# Nanobody mutations against an archaeal ubiquitin-like domain-containing protein

Target, a ubiquitin-like domain-containing protein from Archaea (possibly one domain of it): MMHMQNQEENNMPTYTVTVADSTGDTQVQMTRPEIVATAAETKAWIFVDDRLVDASTLNDNQLNTADAIRLMPGLVGGQ

Starting nanobody, numbered sequentially along the chain: QVQLQESGGGLVQAGGSLRLSCTTSGFNLGDELLSWFRQAPGEEREFVGAIMGGYGNTDYADSVEGRFTISRDNAKNTFYLQMNSLKTEDTAVYYCARMDRDNIESVMRGNPGVWGQGTQVTVSS

The two are predicted to dock like this:
Amino acid sequence: MMHMQNQEENNMPTYTVTVADSTGDTQVQMTRPEIVATAAETKAWIFVDDRLVDASTLNDNQLNTADAIRLMPGLVGGQ
Amino acid sequence: QVQLQESGGGLVQAGGSLRLSCTTSGFNLGDELLSWFRQAPGEEREFVGAIMGGYGNTDYADSVEGRFTISRDNAKNTFYLQMNSLKTEDTAVYYCARMDRDNIESVMRGNPGVWGQGTQVTVSS
């Protein structure tokens, strides 16, 4: 008889997001609202499978089927 | 078929303001990644700023952040670069462009698919 605490209610799906900056790439687990909020706060651009997507229309269906999700802090000169 | 044409350039004193227009045809403005670049004599073309979607992100080069604003009017197929607090270092030919958002490698390098012909902005001291 195994009894575990049931702590998983209200969990939102998380996605592996590559966050790029001048020092390199970092992978972070984020929910969709966190992706949108982080993109807005850092003025980052969202790429899903090499396609630039609008944060205002991002949905979980896109994220669930994505092979790669990236946040880029700028479009040009991200060295 | 796809065309962009800049206008509104000219001579302006430092500290002044100028609004550039980019009139477009052959595509729907509101769905695209739209950008401004500039090139000073003897320099490489540099990114100035971009806007995506009707409510999407904007991005500006550090050198113009807080002074330049990109906006658009979809009904006129036109987007704008409002330049305030101009400095002599802003002197350049300004180009509008539509960037290929389906090619991350091109977007990361600031390599747009379609350029305008450019408009000269000269800021005098």

All structures were predicted, and every statement about binding rests on scoring their interfaces, not on measurement.

## Asparagine 57 to isoleucine

Mutating asparagine 57 to isoleucine in the binder's CDR2 was predicted to impair binding. A polar amide became a branched hydrocarbon, but neither version could be placed reliably on the target, so no contact explained the loss. The starting nanobody remained the parent sequence.

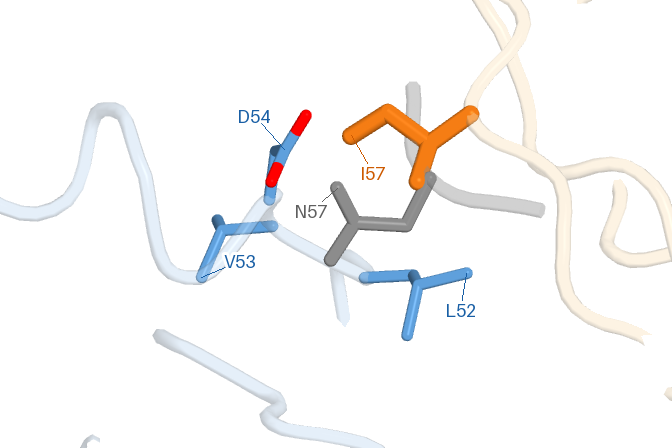
Asparagine 57 (gray) to isoleucine (orange), with target Leu52, Val53 and Asp54 (blue) and the old binder overlaid on the new pose. The close-ups each come from a single predicted structure, whose polar contacts are dashed; the text follows the consensus of the predictions, so the two can differ.

## Aspartate 102 to asparagine

In CDR3, aspartate 102 to asparagine was predicted to be neutral and was not kept. It removed a negative charge while preserving shape, and the binding mode stayed unresolved.

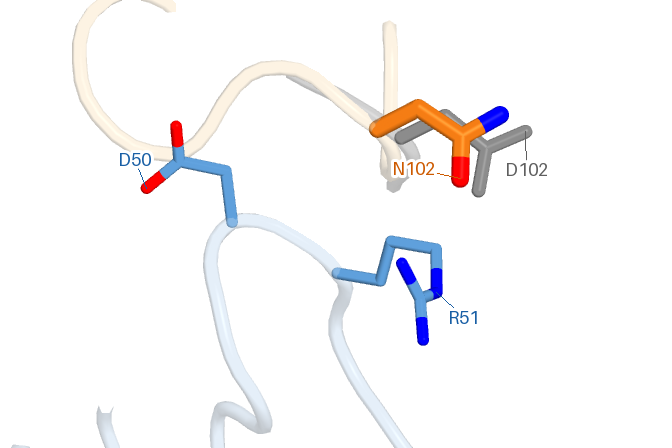
Aspartate 102 to asparagine, with target Asp50 and Arg51.

## Alanine 50 to valine, tyrosine 55 to asparagine, aspartate 102 to threonine

This mutant, changed twice in CDR2 and once in CDR3, scored below the parent sequence and was dropped. Its placement was uncertain, and no single mutation could be blamed.

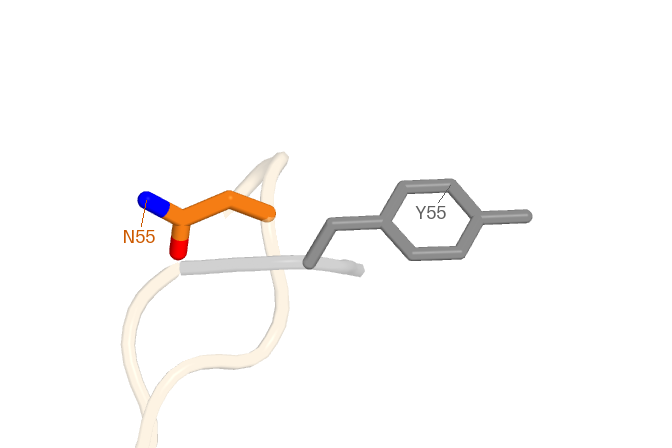
Tyrosine 55 to asparagine in overlay, with no target residue near enough to show.

## Asparagine 28 to threonine, glycine 53 to serine, arginine 101 to methionine

With one mutation in each CDR, the binder ranked worse, and all three were discarded. It had lost a flexible glycine and a positive charge, but no dependable model showed whether either mattered.

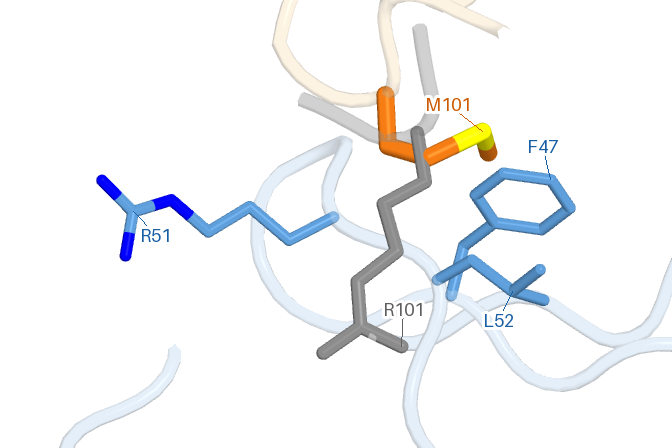
Arginine 101 to methionine, with target Phe47, Arg51 and Leu52.

## Arginine 101 to leucine

Arginine 101 to leucine was predicted to be deleterious, so arginine stayed. Both mutants with a hydrophobic residue at this CDR3 position had fared worse, suggesting a preference for a polar or charged one, though no reliable contacts supported this.

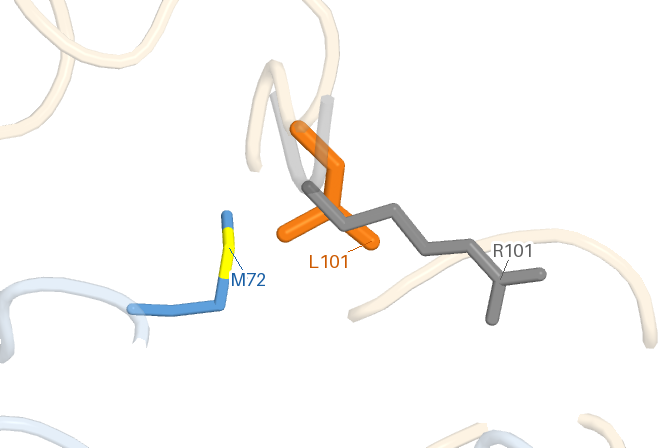
Overlay of arginine 101 to leucine, with target Met72.

## Aspartate 102 to lysine

Changing aspartate 102 to lysine gave a mutant that scored below the parent sequence and was set aside. As asparagine had been tolerated, the added length or positive charge may have mattered more than losing the acid. The contacts remained unknown.

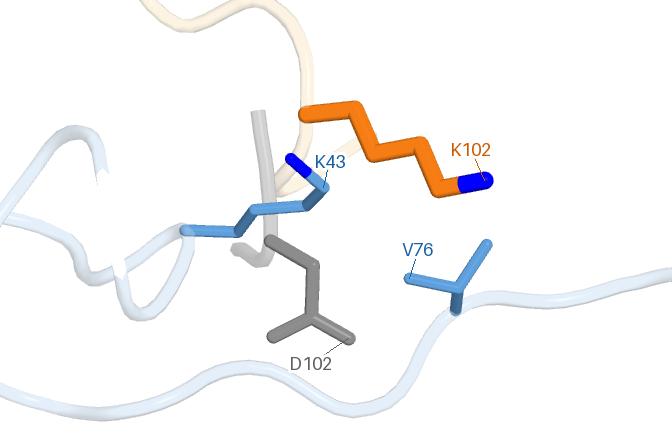
Overlay of aspartate 102 to lysine, with target Lys43 and Val76.

## Asparagine 103 to aspartate

Asparagine 103 to aspartate left the ranking about level and was not adopted. The extra negative charge in CDR3 did not settle how the binder sat on the target.

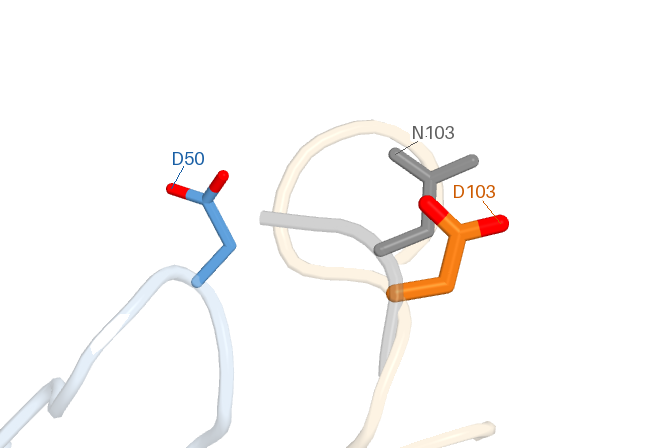
Asparagine 103 to aspartate, with target Asp50.

## Valine 107 to glycine

Valine 107 to glycine was predicted to impair binding and was rejected. Removing the side chain may have loosened CDR3 or cost hydrophobic surface, but the complex was too uncertain to tell.

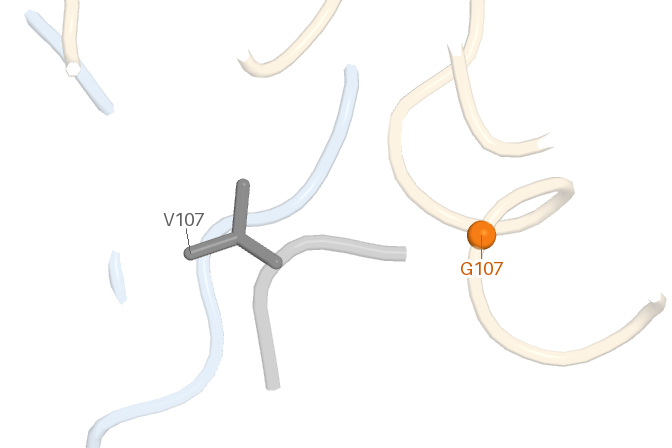
Valine 107 to glycine in overlay, with no target residue within drawing range.

## Valine 107 to tryptophan

The valine 107 to tryptophan mutant ranked worse, again without a trustworthy placement. Taken with the glycine result, this hinted that the position suited a side chain of moderate size. Valine was retained.

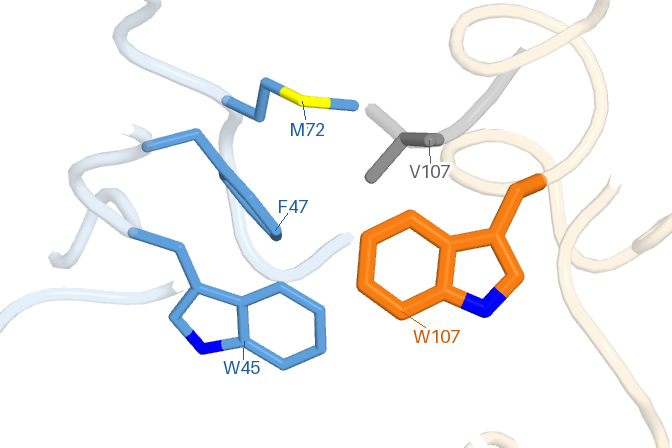
Overlay of valine 107 to tryptophan, with target Trp45, Phe47 and Met72.

## Tyrosine 55 to lysine

In CDR2, tyrosine 55 to lysine was predicted to be deleterious and was not carried forward. An aromatic ring gave way to a flexible cation, with no well-defined interface to explain the effect.

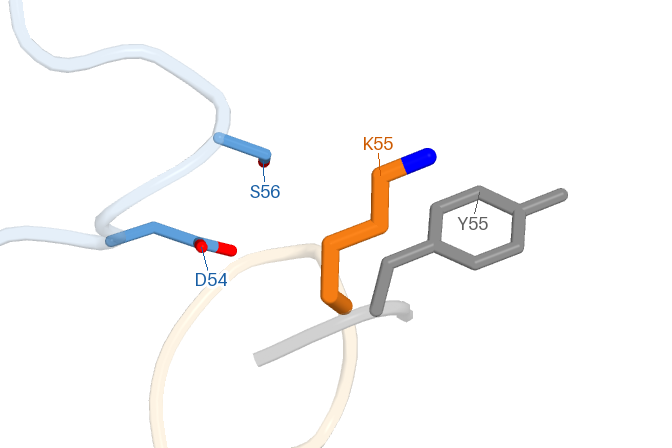
Tyrosine 55 to lysine, with target Asp54 and Ser56.

## Leucine 33 to aspartate, asparagine 57 to tyrosine, asparagine 103 to proline

Together these mutations scored below the parent sequence, which stayed unchanged. They added charge to CDR1, bulk to CDR2 and a backbone constraint to CDR3. Any of these could have been responsible, and the orientation remained doubtful.

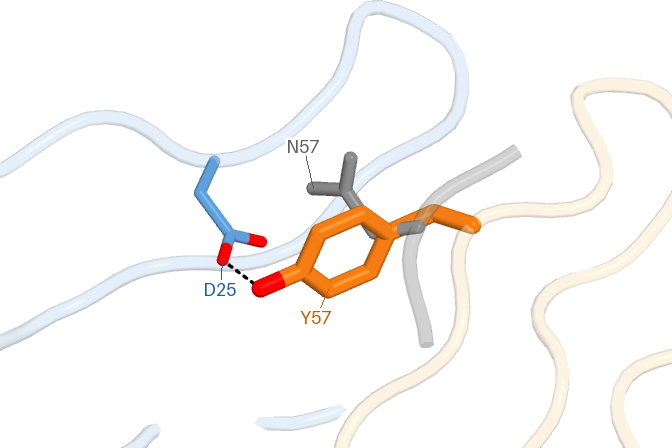
Overlay of asparagine 57 to tyrosine, with target Asp25.

## Asparagine 103 to arginine, valine 107 to phenylalanine, methionine 108 to tryptophan

This CDR3 combination was predicted to impair binding and was dropped. Three larger side chains produced no convincing complex. The result fitted a size limit at binder position 107 without isolating that mutation.

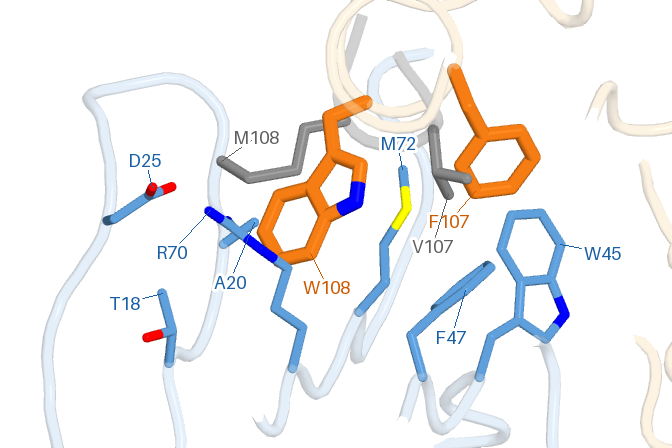
Overlay of methionine 108 to tryptophan and valine 107 to phenylalanine, with target residues including Trp45, Phe47, Arg70 and Met72.

## Arginine 109 to leucine

Arginine 109 to leucine scored about the same as the parent sequence and was not kept. This CDR3 charge seemed dispensable, at least while the binder had no settled position.

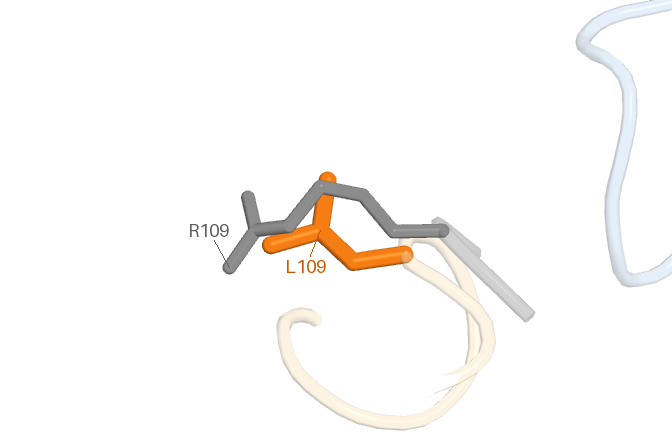
Arginine 109 to leucine, with no target residue close enough to appear.

## Glycine 110 to leucine

The glycine 110 to leucine mutation was predicted to be neutral, and glycine stayed. CDR3 apparently tolerated a side chain here, although the binding mode was still unclear.

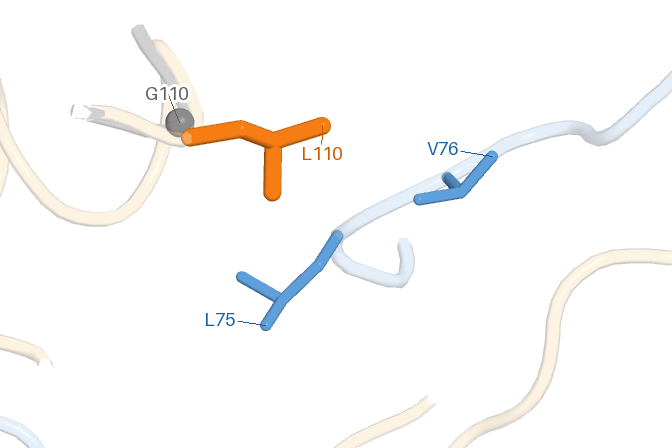
Glycine 110 to leucine, with target Leu75 and Val76.

## Alanine 50 to tryptophan, methionine 52 to isoleucine, glycine 110 to valine

The mutant carrying these three changes ranked worse, leaving the starting nanobody as the parent sequence. Extra hydrophobic bulk across CDR2 and CDR3 yielded no reliable interface, and the individual effects could not be separated.

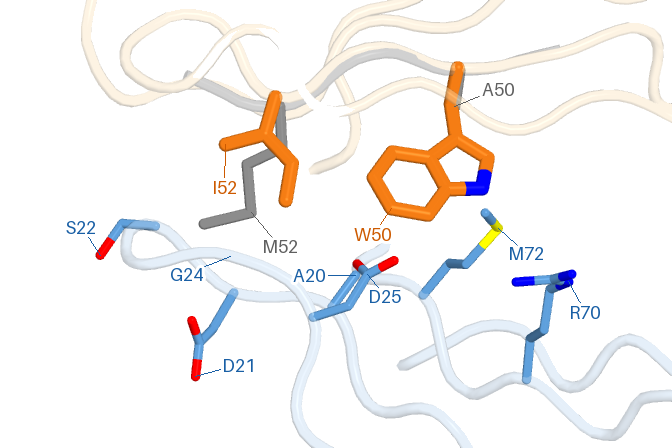
Overlay of methionine 52 to isoleucine and alanine 50 to tryptophan, with target residues including Asp21, Asp25, Arg70 and Met72.

## Asparagine 57 to glutamine

Asparagine 57 to glutamine was predicted to improve binding, and this mutant became the parent sequence. Where Asn57 had no assignable contacts, the complex was now defined well enough to read. Binder Gln57 in CDR2 formed a hydrogen bond to the backbone of target Ala44, in a loop, and rested against target Trp45, in the adjoining strand.

Glutamine has the same amide as asparagine on a chain one methylene longer. That reach probably let it meet the backbone while lying along the indole ring. Isoleucine, which had ranked worse here, has no side-chain group able to form such a bond, and tyrosine, tried only in combination, is much bulkier and stiffer.

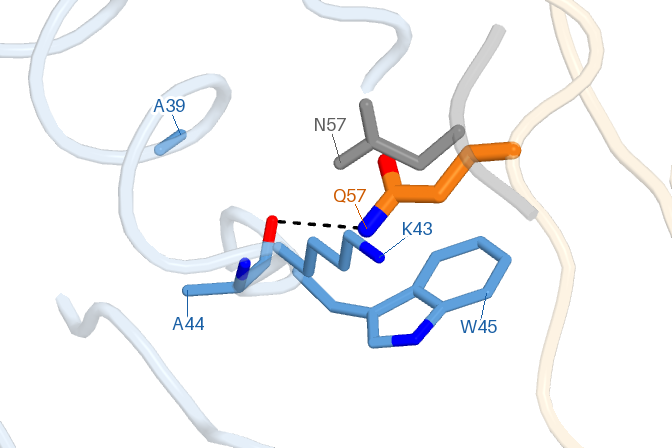
Asparagine 57 to glutamine, with target Ala39, Lys43, Ala44 and Trp45.

## Methionine 108 to lysine

Methionine 108 to lysine in CDR3 was predicted to be neutral and was not carried forward. Binder Met108 had only grazed target Leu75, whereas Lys108 made a backbone-to-backbone hydrogen bond with target Gly77. The binder's framework residue Phe47 also came to lie against target Val76.

A main-chain bond does not require lysine's charged tip, which may be why the new side chain offered no advantage. Additional contacts in a model did not guarantee a better rank.

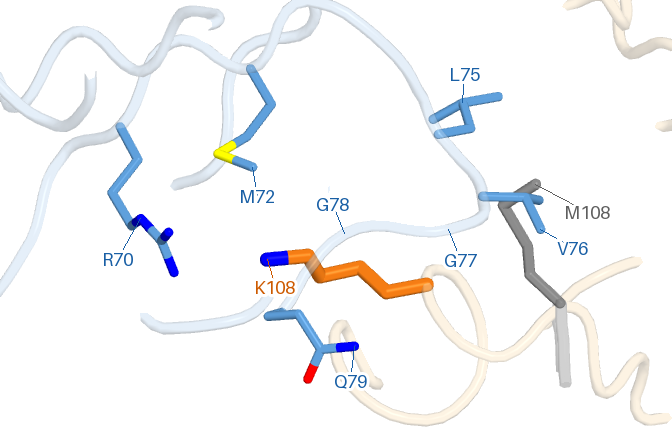
Overlay of methionine 108 to lysine, with target residues including Met72, Leu75, Val76 and Gly77.

## Asparagine 28 to threonine, tyrosine 55 to asparagine, valine 107 to isoleucine

This mutant scored above the parent sequence and replaced it, adding all three mutations to Gln57. In CDR1, position 28 had no consistent contact with the target before or after. In CDR2, Tyr55 had leaned on target Ala55 and Ser56, while Asn55 sat against target Asp54 and hydrogen-bonded to it. In CDR3, Val107 had made no lasting contact, but Ile107 reached target Phe47 and Leu75.

The binder also shifted on the target. Its Arg101 gained a hydrogen bond to the backbone of target Leu52, its Asn103 paired backbone to backbone with target Asp50, and its Phe47 met target Val76. Meanwhile, target Asp54 lost its packing with binder Met52 and its hydrogen bond from the backbone of binder Gly54.

Isoleucine was a plausible contributor, since one extra carbon could have filled a hydrophobic site for which glycine was too small and tryptophan too large. However, none of the three mutations was tested alone, and both Thr28 and Asn55 had appeared in combinations that ranked worse, so the gain could be credited only to the set.

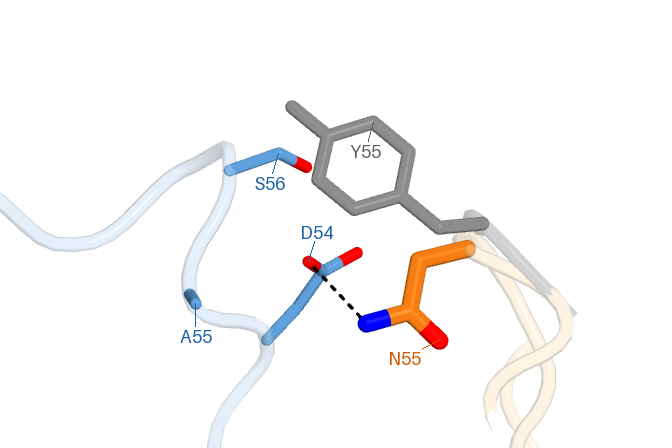
Overlay of tyrosine 55 to asparagine, with target Asp54, Ala55 and Ser56.

## Methionine 52 to phenylalanine

In CDR2, methionine 52 to phenylalanine was predicted to be beneficial and was kept. Binder Met52 had packed against target Trp45 and Leu52. Phe52 preserved both contacts and extended them to target Val53 and Asp54. The backbone of binder Gly54 regained its hydrogen bond to target Asp54, while binder Asn55 lost both its bond and its packing with that residue.

The flat, rigid ring probably covered this largely hydrophobic patch more fully than a flexible thioether could. The predicted improvement also suggested that the Asn55 contacts were not essential.

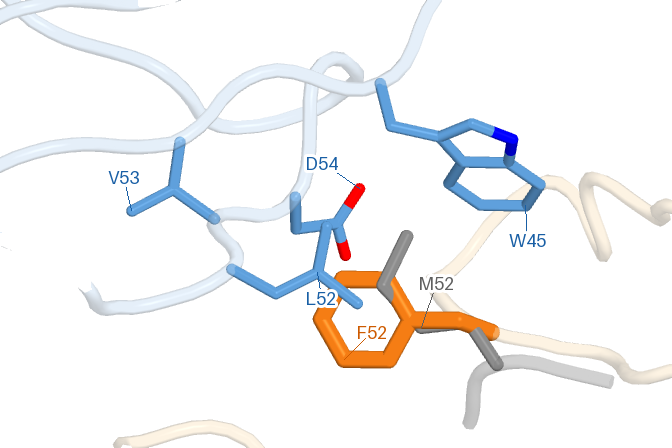
Methionine 52 to phenylalanine, with target Trp45, Leu52, Val53 and Asp54.

## The final design

The best design combined Thr28, Phe52, Asn55, Gln57 and Ile107. It ranked far better than the starting nanobody, although its interface was predicted with only moderate confidence.

Final sequence: QVQLQESGGGLVQAGGSLRLSCTTSGFTLGDELLSWFRQAPGEEREFVGAIFGGNGQTDYADSVEGRFTISRDNAKNTFYLQMNSLKTEDTAVYYCARMDRDNIESIMRGNPGVWGQGTQVTVSS

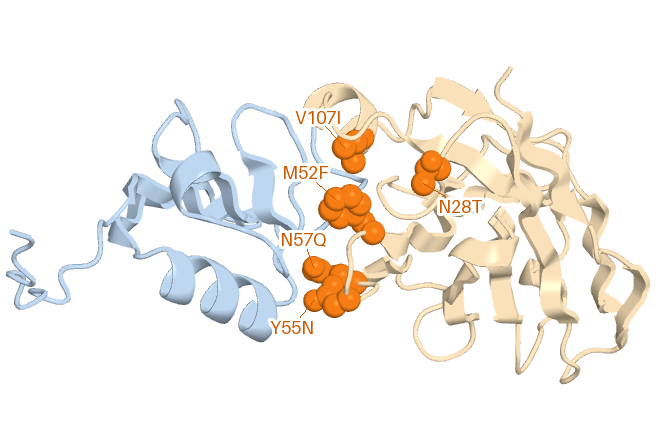
The whole final complex, with the target pale blue, the binder pale orange and side chains that differ from the start as orange spheres.

## What the predictions favored

The predictions favored covering the target's hydrophobic Trp45, Phe47, Leu52 and Leu75 while hydrogen-bonding to the backbone of nearby loops. In the binder's CDR2, this meant an aromatic ring at position 52 and a long, neutral amide at 57, both against target Trp45. Binder Asp59 also touched Trp45 and bonded to the backbone of target Leu75, and binder Gly54 offered its backbone to target Asp54.

In CDR3, the favored design had medium-sized aliphatic residues, Ile104 and Ile107, against target Phe47. Main-chain bonds linked binder Arg101 to target Leu52, binder Asn103 and Ile104 to target Asp50, and binder Met108 to target Leu75 and Gly77. Binder Leu33, Phe47, Asp102 and Met108 added packing against target Leu52, Val76, Arg51 and Met72, respectively.

The single mutants argued against lysine at binder position 55 or 102, isoleucine at 57, leucine at 101, and glycine or tryptophan at 107. These were all judged in the starting nanobody, whose placement was uncertain, so the reasons remained tentative. Overall, the predictions favored modest gains in reach or surface that preserved polar character at 57 and hydrophobic character at 52 and, less certainly, at 107.